Engineer: An arginine stands out on this target's last strand, just before its glycine-rich tail. What are we working with?

Analyst: The target is a ubiquitin-like domain-containing protein from jawed vertebrates, and the design is a 90-residue minibinder. All structures and effects here come from computation, not experiment.

Engineer: The target sequence is: MGRTYQVSVIGMQGEKKTIDVANSEEEFNNMTVEKFKKKLAEKLPQEASDLSALRLLYTSKQLNDTDKFSDHGIKDKAIICIIIRLPGGR

The starting binder is: SREERIELLERVLEELEKSGEKDGIAIAVIRELIDLLEEGKEEYTVLVLFVDKEGKPRPYRAKVNDIESIREFLESQGEDEAAEILKEFQ

Predicted starting complex, target first:
């Protein structure tokens, strides 16, 4: 049965944000980090306004844009860390 | 000086890598800070949006021009030995 596969990130105010990634396990496992970053920009425009300034980590390992979720063992409901470089000391 | 701060952060990075982790959150943040210093972007902040070991969301700000903020971030990651290197600067 089809269902929504999700991951979570932390927003700039410390809030947990849930991101819908895929509606099948196959689509979820084949999700690239690059495509996921584009989904982040839709849901979290402030945090992901400049994708070049954004890095993602899972279980203390940096994710490369060409990697797939399955390459890192990312499962439904996983939590992904965001690191952002910001001008002006905010 | 900027060169002294880069050398200091490179010592921090070496200490972090001795613990066996190559891609950890702390390592990623310190590398971003070094890169920002090398680019002359001293007024930048590295914002870290992560979940700590207890599962709590923790937004941290490590400011390029604020050694104390960098030390506090390292302590939040349990990297006390690396954080001690920064106390030598002050």
């Amino acid at each position: 049965m089809g269902r929504t596969y999700q991951v979570s990130v932390i927003g700039m105010q410390g809030e947990k944000k849930t991101i819908d990634v895929a509606n099948s396990e196959e689509e979820f496992n084949n999700m690239t980090v690059e495509k996921f970053k584009k989904k982040l920009a839709e849901k979290l425009p402030q945090e992901a306004s400049d994708l070049s300034a954004l890095r993602l980590l899972y279980t203390s390992k940096q994710l490369n844009d060409t990697d797939k979720f399955s390459d890192h063992g990312i499962k439904d409901k996983a939590i992904i860390c965001i690191i952002i470089r910001l001008p002006g000391g905010r | 000086s900027r060169e002294e701060r880069i050398e200091l952060l490179e010592r921090v990075l070496e200490e972090l890598e001795k613990s066996g982790e190559k891609d950890g959150i702390a390592i990623a943040v310190i590398r971003e800070l070094i890169d920002l210093l090398e680019e002359g972007k001293e007024e930048y902040t590295v914002l870290v949006l992560f979940v700590d070991k207890e599962g709590k969301p923790r937004p941290y700000r490590a400011k390029v021009n604020d050694i104390e903020s960098i030390r506090e971030f390292l302590e939040s990651q349990g990297e006390d030995e690396a954080a001690e290197i920064l106390k030598e600067f002050q």

How do they meet?

Analyst: That arginine is target R85. In the model, the binder's first strand pairs with target I82, I84 and L86 through backbone hydrogen bonds, while its second helix offers acidic side chains to target R55 and R85.

Engineer: Rate the binder replacement L47->M: helps, hurts, or neutral?

Analyst: Neutral, by prediction. On the first strand, methionine keeps leucine's packing against target M12, I84 and L86 and its backbone bond to I84. Binder V48 also gains contact with target I83, but the starting design remains the current lead.

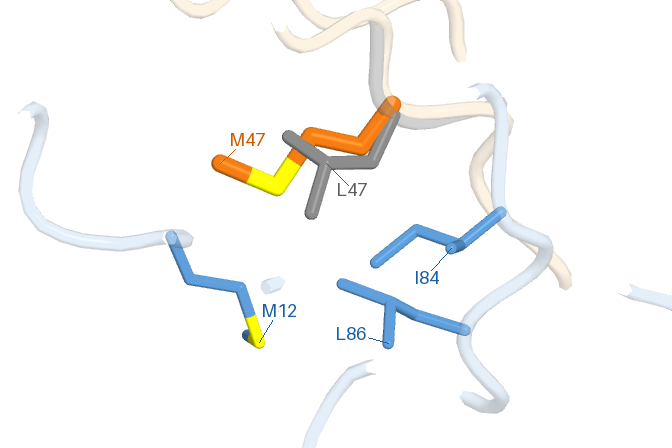
L47->M beside target M12, I84 and L86, with the old side chain gray, the new one orange and target residues blue. Dashes in these pictures mark polar contacts in a single prediction; the text follows the consensus of the predictions, so the two can differ.

Engineer: Could I25->P, in the second helix, boost affinity?

Analyst: No, predicted binding stays level. Isoleucine rests on target C81, whereas proline meets target L57 and S60. One contact seems to offset the other, and isoleucine stays.

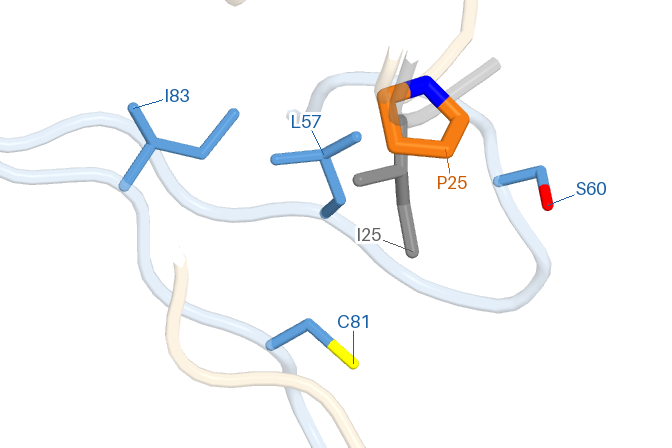
I25->P with target L57, S60, C81 and I83.

Engineer: Does L49->F, on the first strand, improve binding?

Analyst: No, it is predicted to make binding worse. Phenylalanine keeps leucine's contacts with target I10, G11, M12 and I82 and adds I84, but binder L47 loses target M12. The rigid ring may crowd its neighbour, so leucine stays.

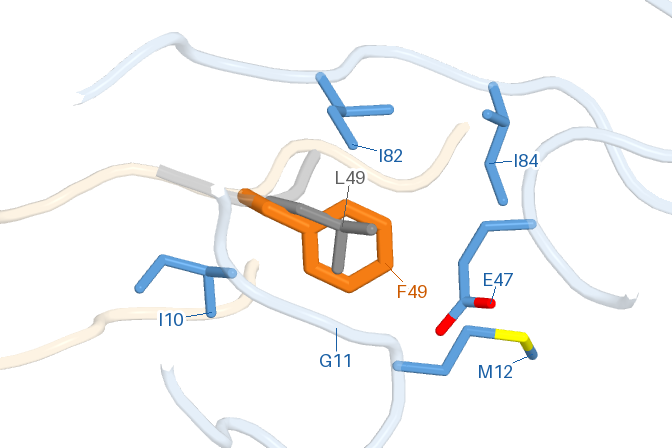
L49->F among target I10, G11, M12, I82 and I84.

Engineer: How would you rate F50->M, next along the strand?

Analyst: It helps in the prediction, and this design becomes the current lead. Both side chains lie against target C81, so the contacts don't explain the gain. Flexible methionine may simply fit there more easily than a ring.

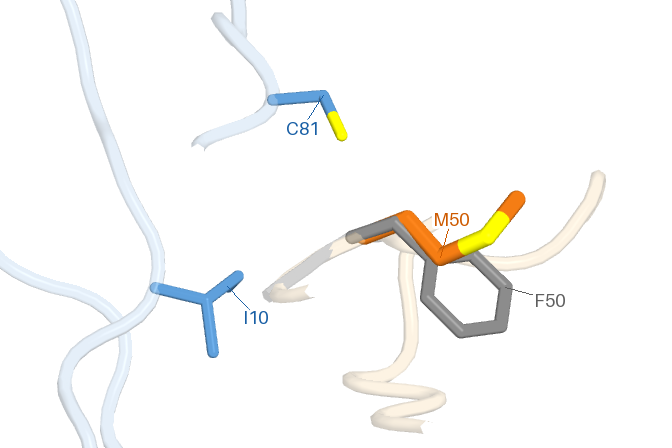
F50->M near target I10 and C81.

Engineer: Could V48->R, on the same strand, strengthen binding?

Analyst: No, it likely weakens binding greatly. Valine only grazes target C81, I82 and I83. Arginine presses against I83, while binder R61 loses its packing and hydrogen bond with target R90. A long, charged side chain probably suits this nonpolar patch poorly, and it is dropped.

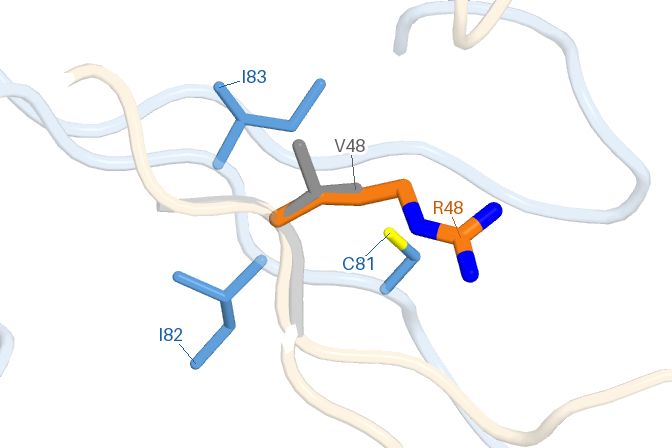
V48->R opposite target C81, I82 and I83.

Engineer: Does L36->I, in the second helix, improve binding?

Analyst: No, the predicted effect is roughly neutral. Either isomer leans on target R85, whose side chain has a nonpolar stretch below its charged tip. The current lead keeps leucine.

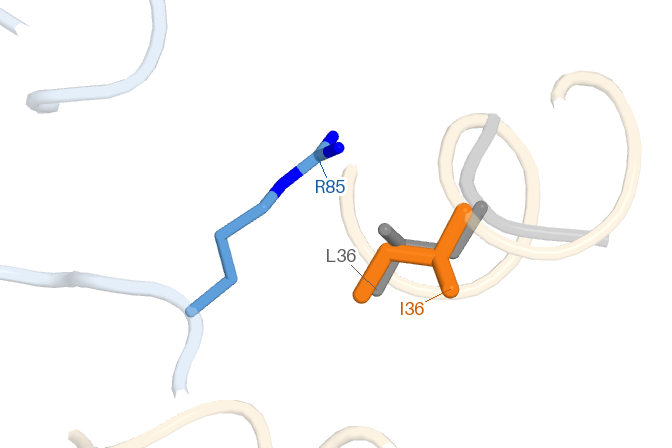
L36->I against target R85.

Engineer: What is your rating for L49->Y?

Analyst: It hurts badly in the prediction and is discarded. Tyrosine reaches target I84 and keeps the backbone bond to I82, but loses leucine's packing on I82. Binder V51 also slips off target I79. Both aromatics fare worse here, suggesting too little room for a ring, and the hydroxyl may add a burial cost.

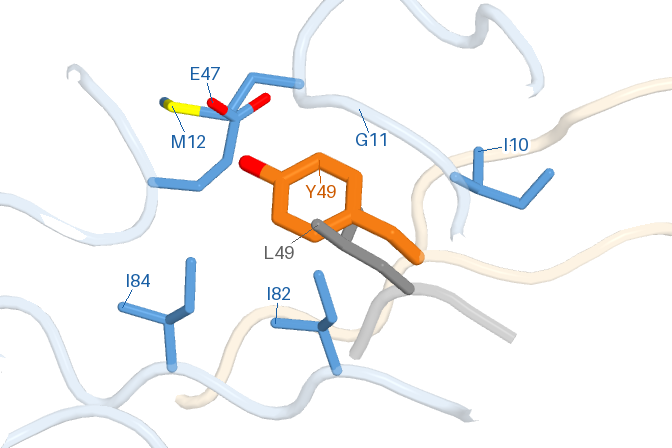
L49->Y among target I10, G11, M12, I82 and I84.

Engineer: Could L47->R raise affinity?

Analyst: No, binding likely stays level. Arginine gives up packing on target I84 but keeps the backbone bond and the contact with target L86. It also hydrogen-bonds to the backbone of target M12, which may compensate. Leucine remains.

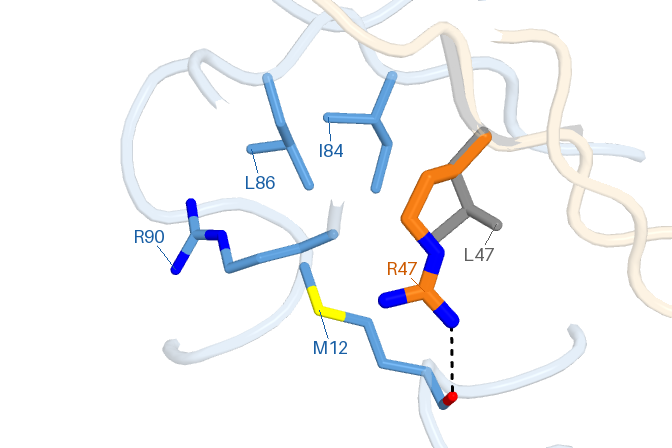
L47->R with target M12, I84, L86 and R90.

Engineer: Do E32->G and Y44->E together improve binding?

Analyst: No, predicted binding is far worse, so neither is kept. In the second helix, glycine forfeits glutamate's salt bridges to target R55 and R85. On the first strand, the new glutamate pairs with R85 and still touches target P87, but loses tyrosine's packing on R85 and L86. Hydrogen bonds to target G88 and R90 also vanish. Either replacement could be responsible, or both.

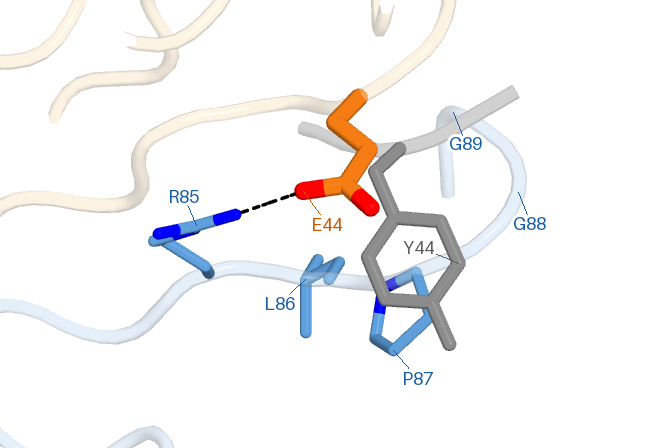
Y44->E beside target R85, L86, P87, G88 and G89.

Engineer: Rate E32->D combined with K63->Y.

Analyst: The pair is predicted to help, and both enter the current lead. The shorter aspartate keeps the salt bridge to target R55 but now only packs against R85. On the second strand, lysine touches target G89, while tyrosine covers R90 too. Binder D66 gains a salt bridge to R90 as binder R61 lets go of it. Better contact with the tail may matter, but neither replacement can be credited alone.

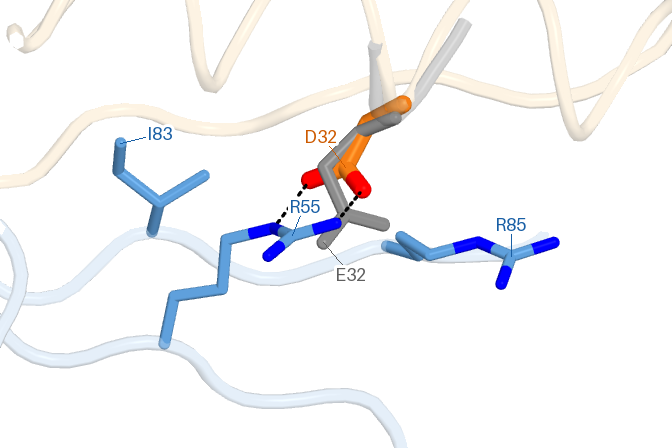
E32->D near target R55, I83 and R85.

Engineer: Could E21->Y, in a loop, tighten binding?

Analyst: No, expected binding is about the same. Glutamate just brushes target S60, and tyrosine finds no lasting partner, so little is at stake. Glutamate stays.

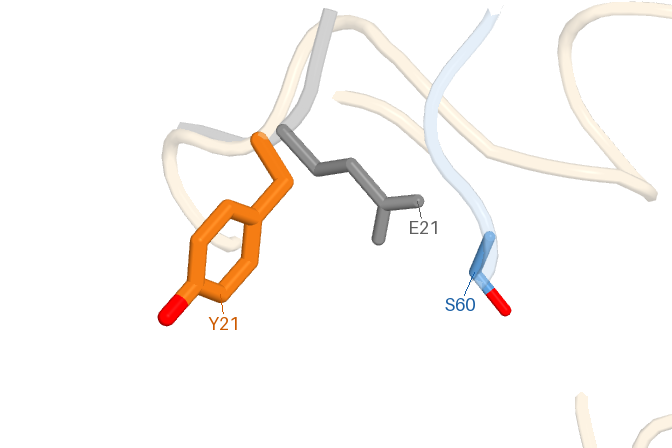
E21->Y near target S60.

Engineer: Does P59->V, on the second strand, improve binding?

Analyst: Yes, by prediction, and valine joins the current lead. Proline has no stable target contact by now, and valine only skims target G11 through G14. Binder A28 and L49 even lose contact with target Q62 and M12, respectively. The contacts don't account for the gain, though valine generally suits strands better than proline.

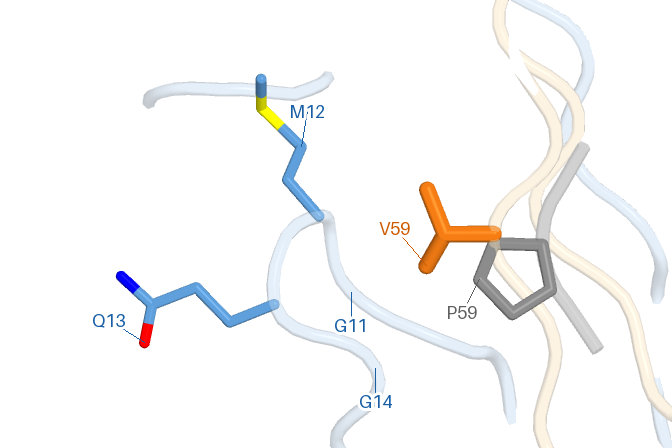
P59->V alongside target G11, M12, Q13 and G14.

Engineer: Does K18->R, in the first helix, help, hurt or neither?

Analyst: Neither, the model suggests. Both residues are positive and make no persistent target contact. Binder D23 loses touch with target K61 at no apparent cost, and lysine stays.

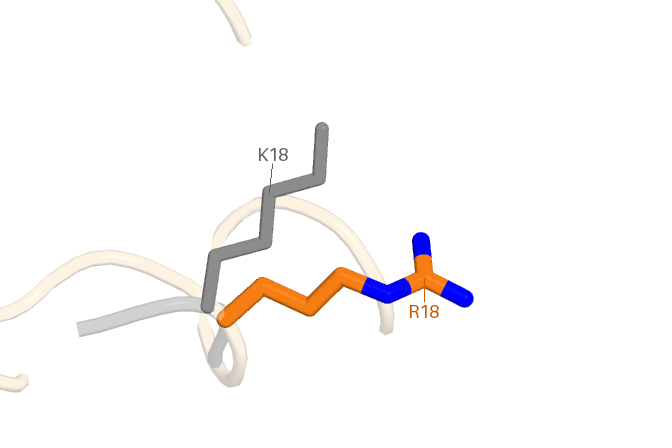
K18->R, with no target residue close enough to draw.

Engineer: Could E43->D, in the loop before the first strand, boost affinity?

Analyst: No, it likely stays level. Both acids bond to target G88 through the backbone, which needs no particular side chain. Aspartate adds packing on G88 and a hydrogen bond to the backbone of target G89, without evident benefit. It is not adopted.

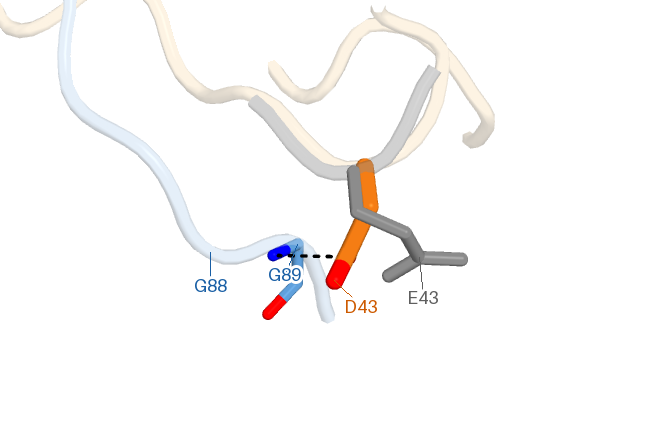
E43->D beside target G88 and G89.

Engineer: Does A28->V, in the second helix, improve binding?

Analyst: No, it is computed to be roughly neutral. Alanine lightly touches target L57, Q62 and I83, while the larger valine settles against I83. The extra bulk seems tolerated but unnecessary, so alanine stays.

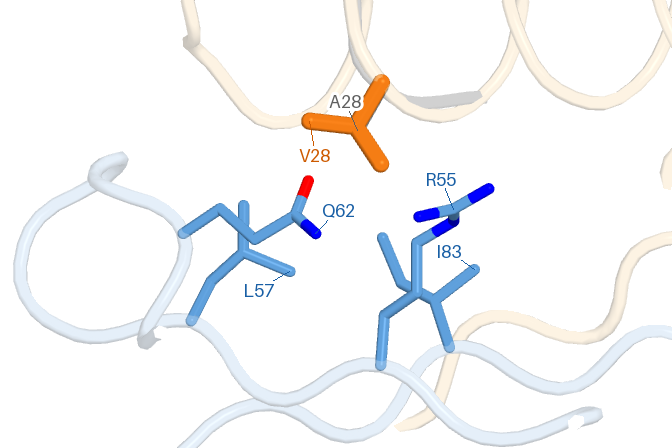
A28->V with target R55, L57, Q62 and I83.

Engineer: How do you rate D35->E, in that same helix?

Analyst: Neutral in the prediction, and not carried forward. Aspartate has no regular partner, whereas the longer glutamate forms salt bridges to target R55 and R85. Those arginines already have acidic partners, so another may add little.

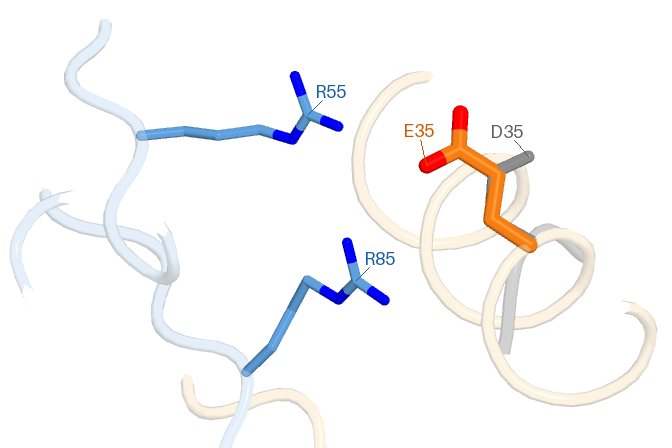
D35->E with target R55 and R85.

Engineer: Which design is best overall?

Analyst: The one carrying F50->M, E32->D, K63->Y and P59->V. It is predicted to bind far better than the start, with a confidently modelled interface.

Its sequence is: SREERIELLERVLEELEKSGEKDGIAIAVIRDLIDLLEEGKEEYTVLVLMVDKEGKPRVYRAYVNDIESIREFLESQGEDEAAEILKEFQ

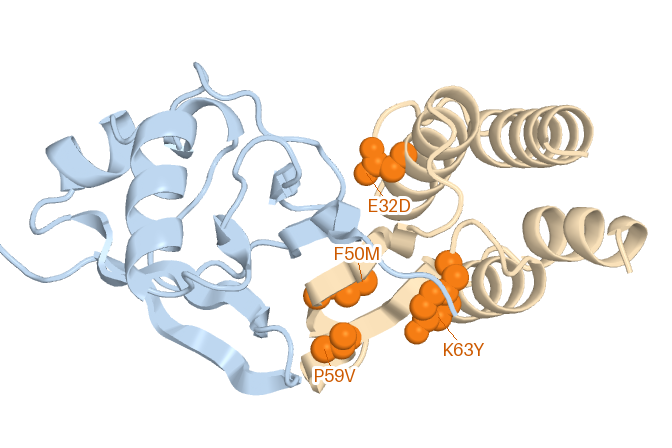
The final complex, with the target pale blue, the binder pale orange and side chains that differ from the start as orange spheres.

Engineer: What does this target want from a binder?

Analyst: The predictions favor a strand that pairs with the target's backbone from I82 to G88. Along it, they favor leucine at binder 49 against target I10 and I82, and methionine at binder 50 against target C81. Binder 47 is more forgiving, accepting leucine, methionine or arginine, while binder 59 does better with valine than proline.

Around the strand, the favored design sets binder D32 and E39 against target R55 and R85, and binder Y44, Y63 and D66 along the target's tail, although their separate contributions are unresolved. The predictions argue against aromatic rings at binder 49, arginine at binder 48, and glycine at binder 32 combined with glutamate at 44. Extra contacts alone do not reliably improve predicted binding.